Engineer: The target is a Rho termination factor-like N-terminal domain-containing protein, and the binder is a nanobody.

Target sequence: MPARENLPSTIARSPQKAQDTYAETLDSAIAQYGDGERAHRTALASLKHSFEKVGDHWEPKEQRGPSDEQAERGAADTALPTAGGVDANASKQHLLEVAKRLDVRGRSRMTKDELVEAIGKANDAESRRTLKAEREE

Starting nanobody: QVQLQESGGGLVQPGGSLRLSCAASGSDSIIHNMGWYRQVPGKERELVATIVGEHLTIFADSARGRFTISRGNAKNTVYLQMNNLKPEDTAVYYCWSFALGYEATDTWGQGTQVTVSS

This is the structural model for those sequences.
């Protein structure tokens, strides 16, 4: 099946270029690695180079490069699923704006590292609420 | 192991143009993404433009309309055509690739200096 017709729901809610990045990479990764968890992680790693997760969808990163920590450890090796697609290299101001959109309380007193963690948790919670709402319809 | 070689940087006047080239070598892996990032000293590295696969392009807002990105026929080379350059474009430009080899991996070039000054 074409990857574009079976996108993860968060990616399906995202801009067309995010959807295309994931789908084209997934097709190539399936050809290389087979259809399984490795192929999907690879497609997600490709997406994370240019996009960040905000709640239940993906948006273009602030005009900064990929996270140096992820780049130094390899793009396909995402350390924590609970990181939730957060751009750890974004400016603190950008992270505060994302946190505000996600209604993260106490955000003005947080360090950059604390904001990254809190946004990740908020992303996970929003994705769960969206999936639950979709099942109840 | 993929190795990246950048070229084409230099000194140019405001309004001028430069063409950056990057060639990948050292691996039979499929290079799925190629692109360009830049870094001003004291600041974090930022996206300029990438190509995903053959034709899908992603540009930073600052580059959109002024820069174009393309891949060579062999798909191991990426080019960044930079037009109407401004002093704000002064930075070290890094080639970047994402290859689907034994493991999917990132590779960065050593960087090439672009200076836009009167």
């Amino acid at each position: 099946m074409p990857a574009r017709e079976n996108l993860p729901s968060t990616i399906a809610r995202s801009p067309q270029k995010a959807q295309d990045t994931y789908a084209e990479t997934l097709d190539s990764a399936i050809a290389q690695y087979g259809d399984g968890e490795r192929a999907h992680r690879t497609a997600l790693a490709s997406l994370k180079h240019s996009f960040e997760k905000v709640g239940d969808h993906w948006e273009p990163k602030e005009q900064r490069g990929p996270s140096d920590e992820q780049a130094e450890r390899g793009a396909a090796d995402t350390a924590l699923p609970t990181a939730g697609g957060v751009d750890a290299n974004a400016s603190k101001q950008h992270l505060l704006e994302v946190a505000k959109r996600l209604d993260v309380r106490g955000r003005s007193r947080m360090t950059k590292d604390e904001l990254v963690e809190a946004i990740g948790k908020a992303n996970d919670a929003e994705s769960r609420r969206t999936l639950k709402a979709e099942r109840e319809e | 192991q993929v190795q990246l070689q950048e070229s084409g940087g230099g000194l140019v006047q405001p309004g001028g143009s430069l063409r950056l080239s990057c060639a990948a070598s050292g691996s039979d892996s499929i290079i799925h993404n190629m692109g360009w990032y830049r870094q001003v000293p004291g600041k974090e590295r930022e996206l300029v433009a990438t190509i995903v696969g053959e034709h899908l392009t992603i540009f930073a807002d600052s580059a959109r309309g002024r820069f174009t990105i393309s891949r060579g026929n062999a798909k191991n080379t990426v080019y960044l055509q930079m037009n109407n350059l401004k002093p704000e474009d002064t930075a070290v430009y890094y080639c970047w690739s994402f290859a689907l080899g034994y493991e999917a991996t990132d590779t960065w070039g050593q960087g090439t200096q672009v200076t836009v000054s009167s």

Where is the site?

Analyst: It is mainly a helical surface, running from the target's Lys17 to Tyr33 and from Arg38 to Ser50, with Phe51 and nearby loops at its edge. Numbering is sequential along each chain, with no antibody scheme. Every structure here, and every gain, loss or tie, is a computational estimate rather than a measurement.

Engineer: Do I30R, N33Q and A104P together make the nanobody a weaker binder?

Analyst: Not weaker; it is predicted to be stronger, and this becomes the best design so far. In CDR1, Ile30 only grazes the target's Gln32, whereas Arg30 hydrogen-bonds to it. Gln33 keeps the bond that Asn33 makes to the target's Ser46. In CDR3, Pro104 gives up alanine's backbone hydrogen bond to the target's Tyr33 but rests against that residue as well as Thr42. Proline may also stiffen the loop, though no single mutation can take the credit.

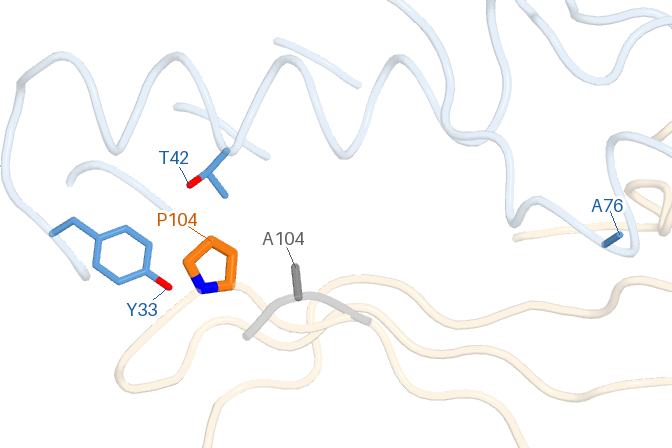
A104P beside the target's Tyr33 and Thr42, with the old side chain gray, the new one orange and target residues blue. Each close-up shows one of several predicted models, with close polar atoms joined by dashes; only those that persist from model to model count as bonds in the text.

Engineer: Say whether adding H32T, V52E and D106R raises binding.

Analyst: It doesn't; predicted binding falls sharply, with no reliable pose, so the variant is dropped. The binder's His32 and Asp106 normally hydrogen-bond to the target's Thr25 and His49, and both bonds are put at risk. Glu52 would also replace a CDR2 valine near the target's Glu24, where like charges could repel.

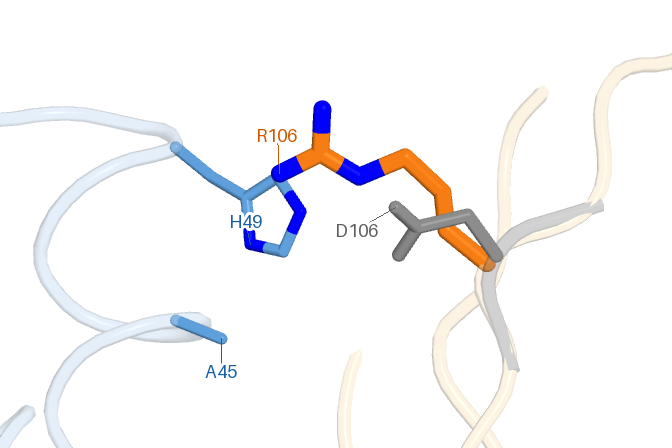
D106R near the target's Ala45 and His49, with the variant overlaid on the earlier pose.

Engineer: After V52L and F98H, does binding go down?

Analyst: Yes, the modelled drop is large, so neither is kept. Leu52 packs against the target's Thr21 and Glu24, which valine only brushes. But in CDR3, Phe98 lies against the target's Thr42, Ser46 and His49, while the smaller, more polar His98 just skims Thr42. The pose shifts, possibly because that broad contact is lost.

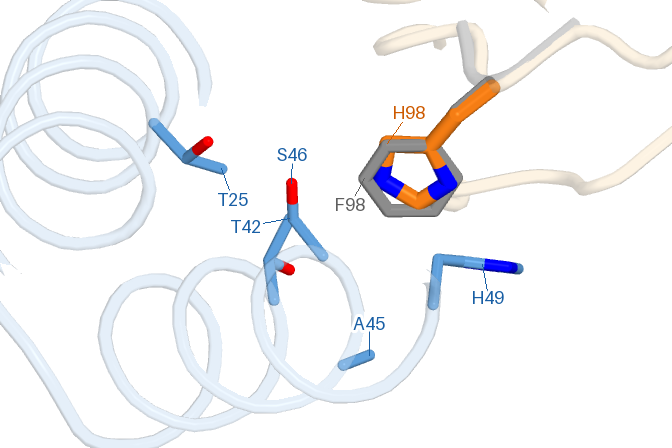
F98H among the target's Thr42, Ala45, Ser46 and His49.

Engineer: I wonder whether W96Y with G101Q weakens it.

Analyst: Not weaker, just about equivalent in the prediction, so the best design so far stands. Tyr96 leans on the target's His49 as tryptophan does. Gln101 keeps glycine's hydrogen bonds to the target's Gln32 and Tyr33. Those use the binder's backbone, which may be why a side chain is tolerated here.

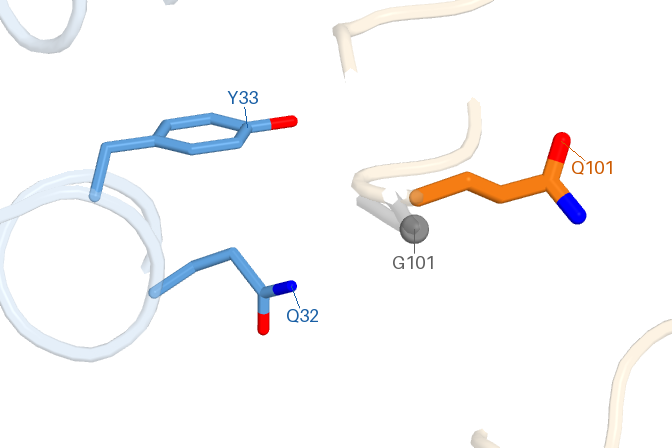
G101Q next to the target's Gln32 and Tyr33.

Engineer: Say whether H55K and D106T raise binding.

Analyst: They do in the prediction, and both are carried forward. Neither histidine nor lysine at CDR2 position 55 has a lasting target contact. Thr106 keeps aspartate's hydrogen bond to the target's His49, so that bond needs no negative charge. Elsewhere, the binder's Gln33 gains packing on the target's Ser46 and a bond to its backbone, and framework Arg45 makes a backbone hydrogen bond with the target's Arg64. The benefit may be indirect.

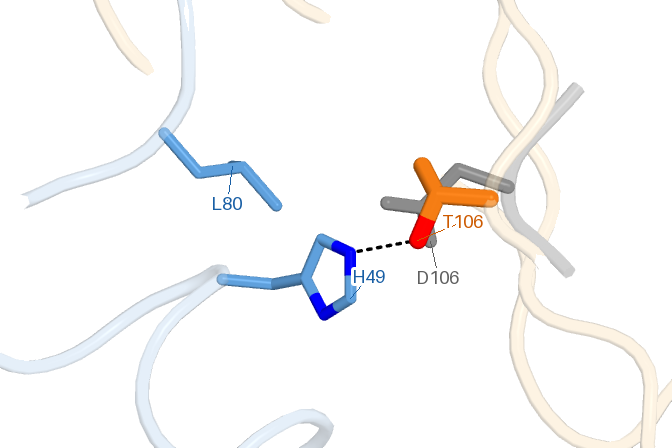
D106T with the target's His49 and Leu80.

Engineer: With H32F and Y102E, does binding go down?

Analyst: Yes, it is computed to go down, and the variant is set aside. Phe32 lies against the target's Glu24, Thr25 and Ser28, but cannot make histidine's hydrogen bond to Thr25. Glu102 keeps tyrosine's backbone bond to the target's Arg38. The binder's Val52 gains packing on the target's Thr21, while framework contacts with the target's Pro66 and Arg64 disappear. The missing Thr25 bond is one plausible cost.

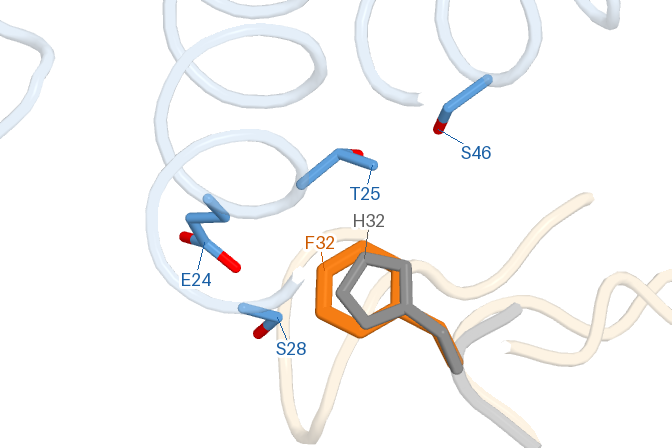
H32F beside the target's Glu24, Thr25 and Ser28.

Engineer: Would I58Y and F98S make it a weaker binder?

Analyst: Yes, far weaker by prediction, so both are discarded. No dependable pose emerges. Ile58 in CDR2 sits against the target's Ser50 and Phe51, where tyrosine may be too bulky. Serine at 98 is probably too small to replace a ring spanning the target's Thr42, Ala45, Ser46 and His49.

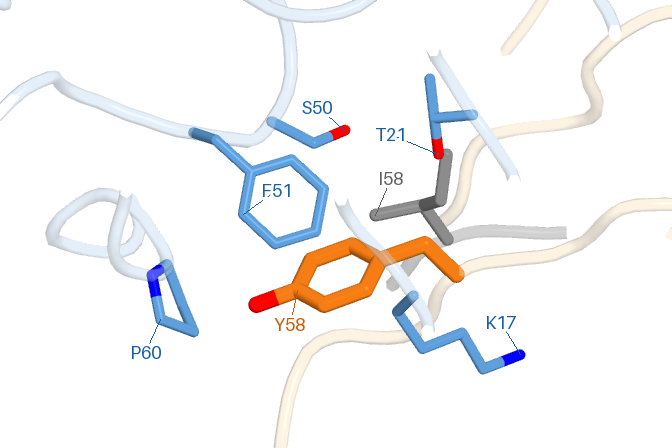
I58Y near the target's Lys17, Ser50 and Phe51.

Engineer: Say whether H32T with W96N raises binding.

Analyst: It doesn't; it lowers predicted binding and is not kept. Thr32 loses histidine's bond to the target's Thr25 and only grazes Thr25 and Ser28. Asn96 hardly reaches the target's His49, which tryptophan packs against. The binder's Leu100 gains contacts, but its Gln33 loses some hold on the target's Ser46. Shortening both side chains seems to loosen the fit.

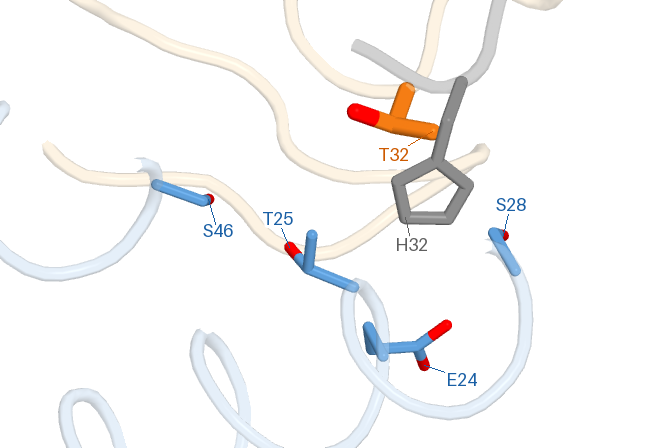
H32T with the target's Glu24, Thr25 and Ser28.

Engineer: After Q33N and L100K, does binding drop?

Analyst: Yes, steeply in the model, which cannot place the variant with confidence, so it goes no further. Asn33 shortens a side chain that bonds to both the side chain and backbone of the target's Ser46. Lys100 puts a charge where leucine rests on the target's Ser28 and Tyr33. The starting nanobody docks with Asn33, so I suspect the lysine, though it is not tested alone.

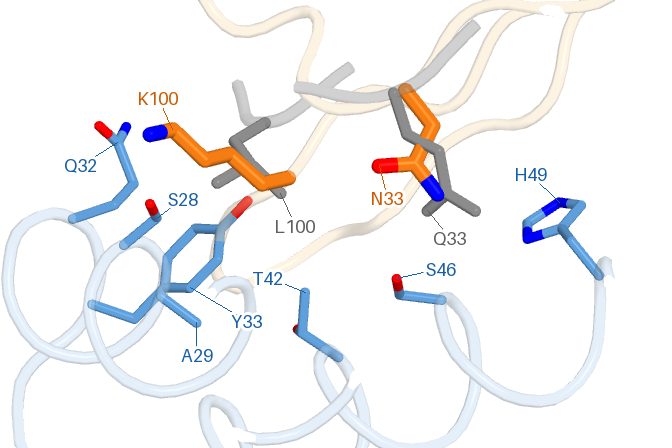
Q33N and L100K near the target's Ser28, Tyr33 and Ser46, overlaid on the earlier pose.

Engineer: Might Q33R and I58A weaken it?

Analyst: Yes, the expected binding is much weaker and the pose is uncertain, so the best design so far is unchanged. Arginine is longer than glutamine and charged, and may not fit against the target's Ser46. Alanine would remove most of the hydrophobic side chain that meets the target's Ser50 and Phe51.

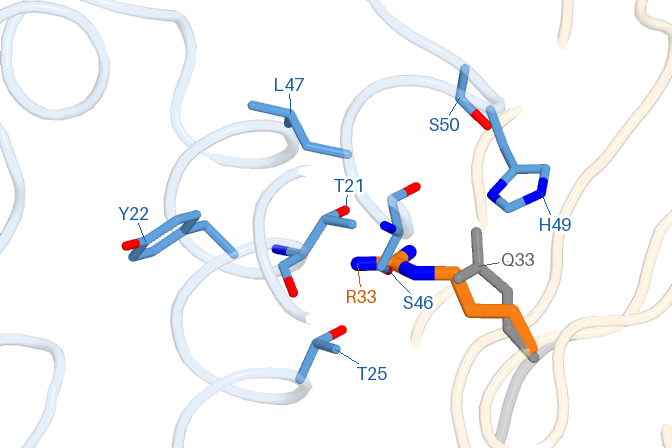
Q33R near the target's Ser46, His49 and Ser50, overlaid on the earlier pose.

Engineer: Say whether V52L with G101L raises binding.

Analyst: It doesn't; the prediction is far worse, without a credible pose, and both are dropped. Leu101 could disturb the backbone bonds to the target's Gln32 and Tyr33, although glutamine is tolerated there. V52L appears in another large loss, so the spot by the target's Thr21, Glu24 and Thr25 may have little spare room, despite valine's light contact.

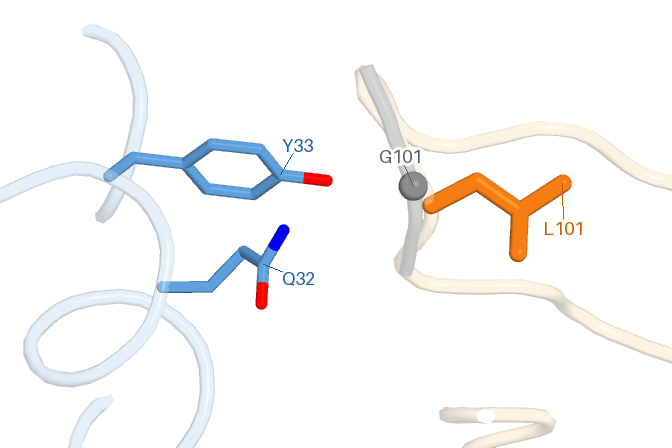
G101L by the target's Gln32 and Tyr33, overlaid on the earlier pose.

Engineer: Does binding go down after V52R and L56N?

Analyst: Yes, predicted binding goes a long way down and no pose is trustworthy, so neither stays. Arg52 might be expected to pair with the target's Glu24, but it is much larger than valine. Asn56 swaps a polar amide for the CDR2 leucine lying against the target's Asp20 and Thr21. Crowding or lost packing could each be responsible.

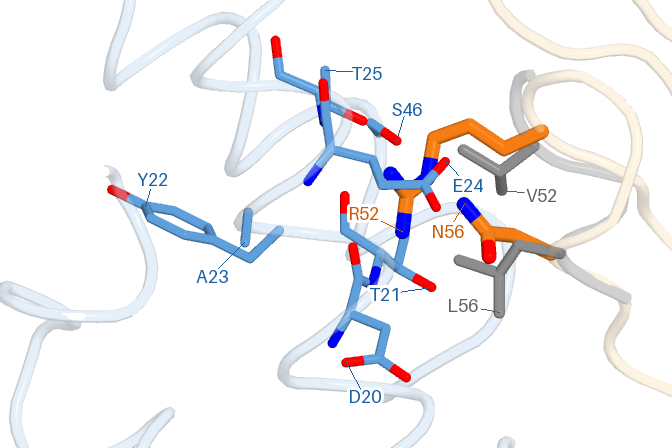
L56N and V52R near the target's Asp20, Thr21 and Glu24, overlaid on the earlier pose.

Engineer: I wonder whether W96R and Y102G make it weaker.

Analyst: Not weaker, roughly equivalent as computed, and the variant is not adopted. It docks differently, though. Arg96 forms a salt bridge with the target's Glu24 in place of tryptophan's contact with His49. Position 102 loses its backbone bond to the target's Arg38, and the glycine just brushes the target's Lys17. The tie therefore says little about how either residue suits the original pose.

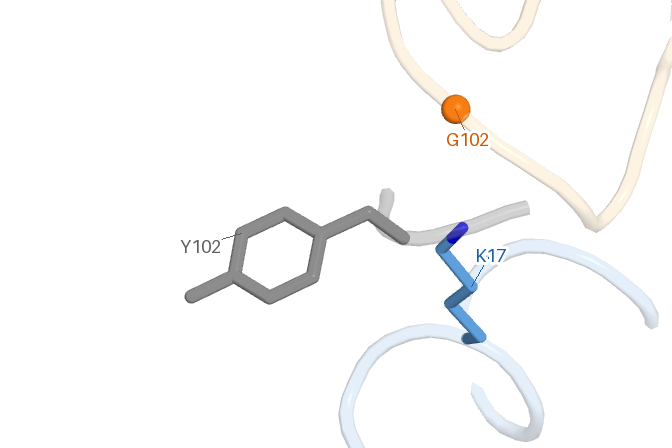
Y102G near the target's Lys17, with the old binder overlaid on the new pose.

Engineer: Say whether I58V and W96I raise binding.

Analyst: They do, by prediction, giving a new best design so far. Val58 keeps isoleucine's contacts with the target's Ser50 and Phe51 and adds Lys17. Ile96 still meets the target's His49, so an aromatic ring is not required. The binder's Gln33 now also bonds to and packs against His49, and its Thr50 rests on the target's Ser50. The smaller hydrophobic side chains may let the surfaces settle closer, offsetting the loss of the bond to the target's Arg64 and of a salt bridge from the binder's Glu103 to the target's Arg38.

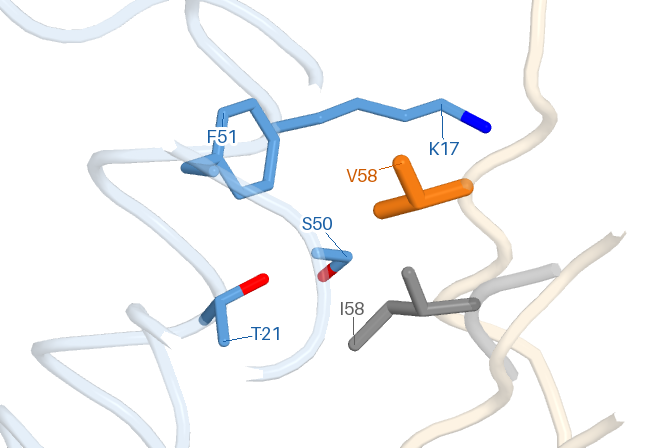
I58V among the target's Lys17, Ser50 and Phe51.

Engineer: After H32F, Q33R and Y102E, does binding go down?

Analyst: Yes, heavily in the prediction, and the variant is rejected with no convincing pose. Phe32 cannot bond to the target's Thr25, and Arg33 replaces a glutamine that engages both Ser46 and His49 on the target. H32F and Y102E cost less without it, which casts suspicion on the arginine, though that comparison starts from an earlier design.

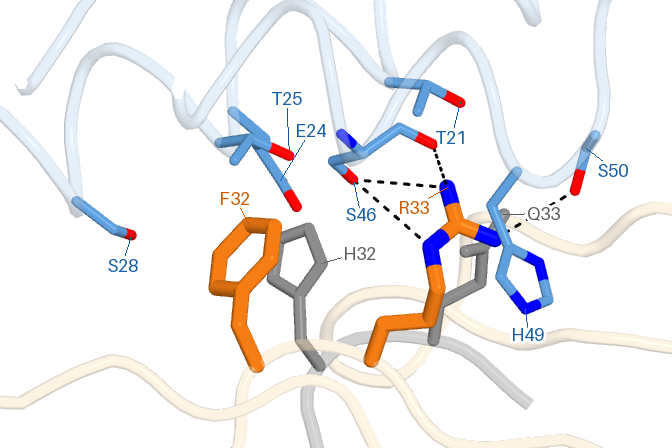
Q33R and H32F near the target's Thr25, Ser46 and His49.

Engineer: Would F98N and L100M make it a weaker binder?

Analyst: Yes, it is modelled as far weaker, with no settled pose, so both are left out. Methionine is a fairly conservative replacement for the leucine on the target's Ser28. Asn98 removes the ring covering the target's Thr42, Ala45, Ser46 and His49, and is the likelier cause, since every variant lacking that phenylalanine fares badly.

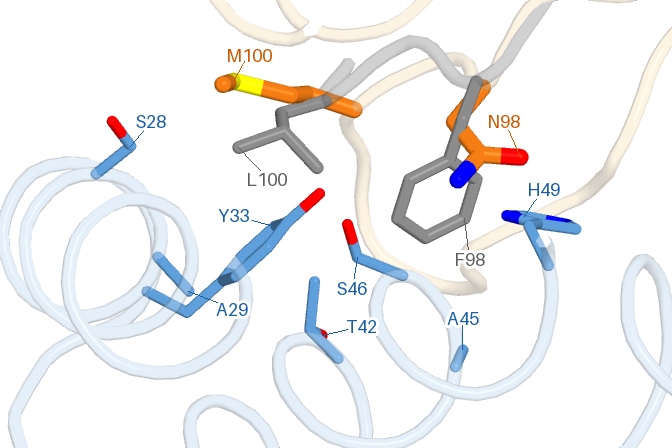
F98N and L100M near the target's Ser28, Thr42, Ser46 and His49, overlaid on the earlier pose.

Engineer: Which design is best overall?

Analyst: The one carrying I30R, N33Q, H55K, I58V, W96I, A104P and D106T. It is predicted to bind far better than the start, with a confidently modelled interface.

Final nanobody: QVQLQESGGGLVQPGGSLRLSCAASGSDSRIHQMGWYRQVPGKERELVATIVGEKLTVFADSARGRFTISRGNAKNTVYLQMNNLKPEDTAVYYCISFALGYEPTTTWGQGTQVTVSS

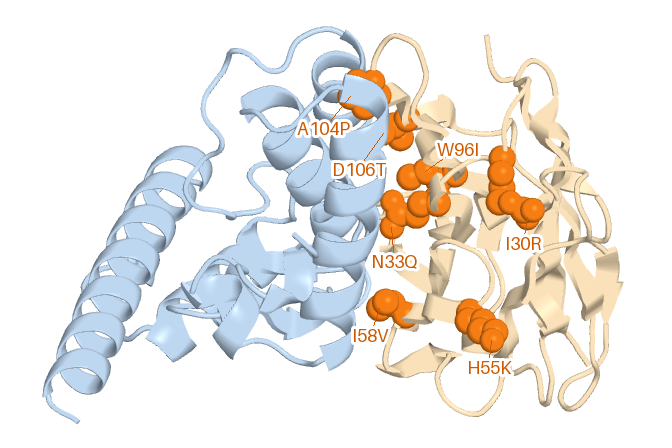
The whole final complex, with the target pale blue, the binder pale orange and side chains that differ from the start as orange spheres.

Engineer: What does this target want from a binder?

Analyst: The predictions favor a mix of hydrophobic packing and neutral hydrogen bonding around the target's Thr42 to Phe51. On the binder, that means Phe98 spanning the helix, Gln33 bonding to the target's Ser46 and His49, Thr106 bonding to His49, and compact hydrophobic residues at 58 and 96. Along the other helix, they favor the binder's His32 bonding to the target's Thr25, leucines at 56 and 100, and a small valine at 52. In CDR3, Pro104 rests on the target's Tyr33 and Thr42, while positions 101 and 102 bond through their backbone.

They disfavor polar replacements at 98, arginine at 33, losing the histidine at 32, larger or charged residues at 52, and either alanine or tyrosine at 58. Every variant combines mutations, so each of these preferences remains an inference.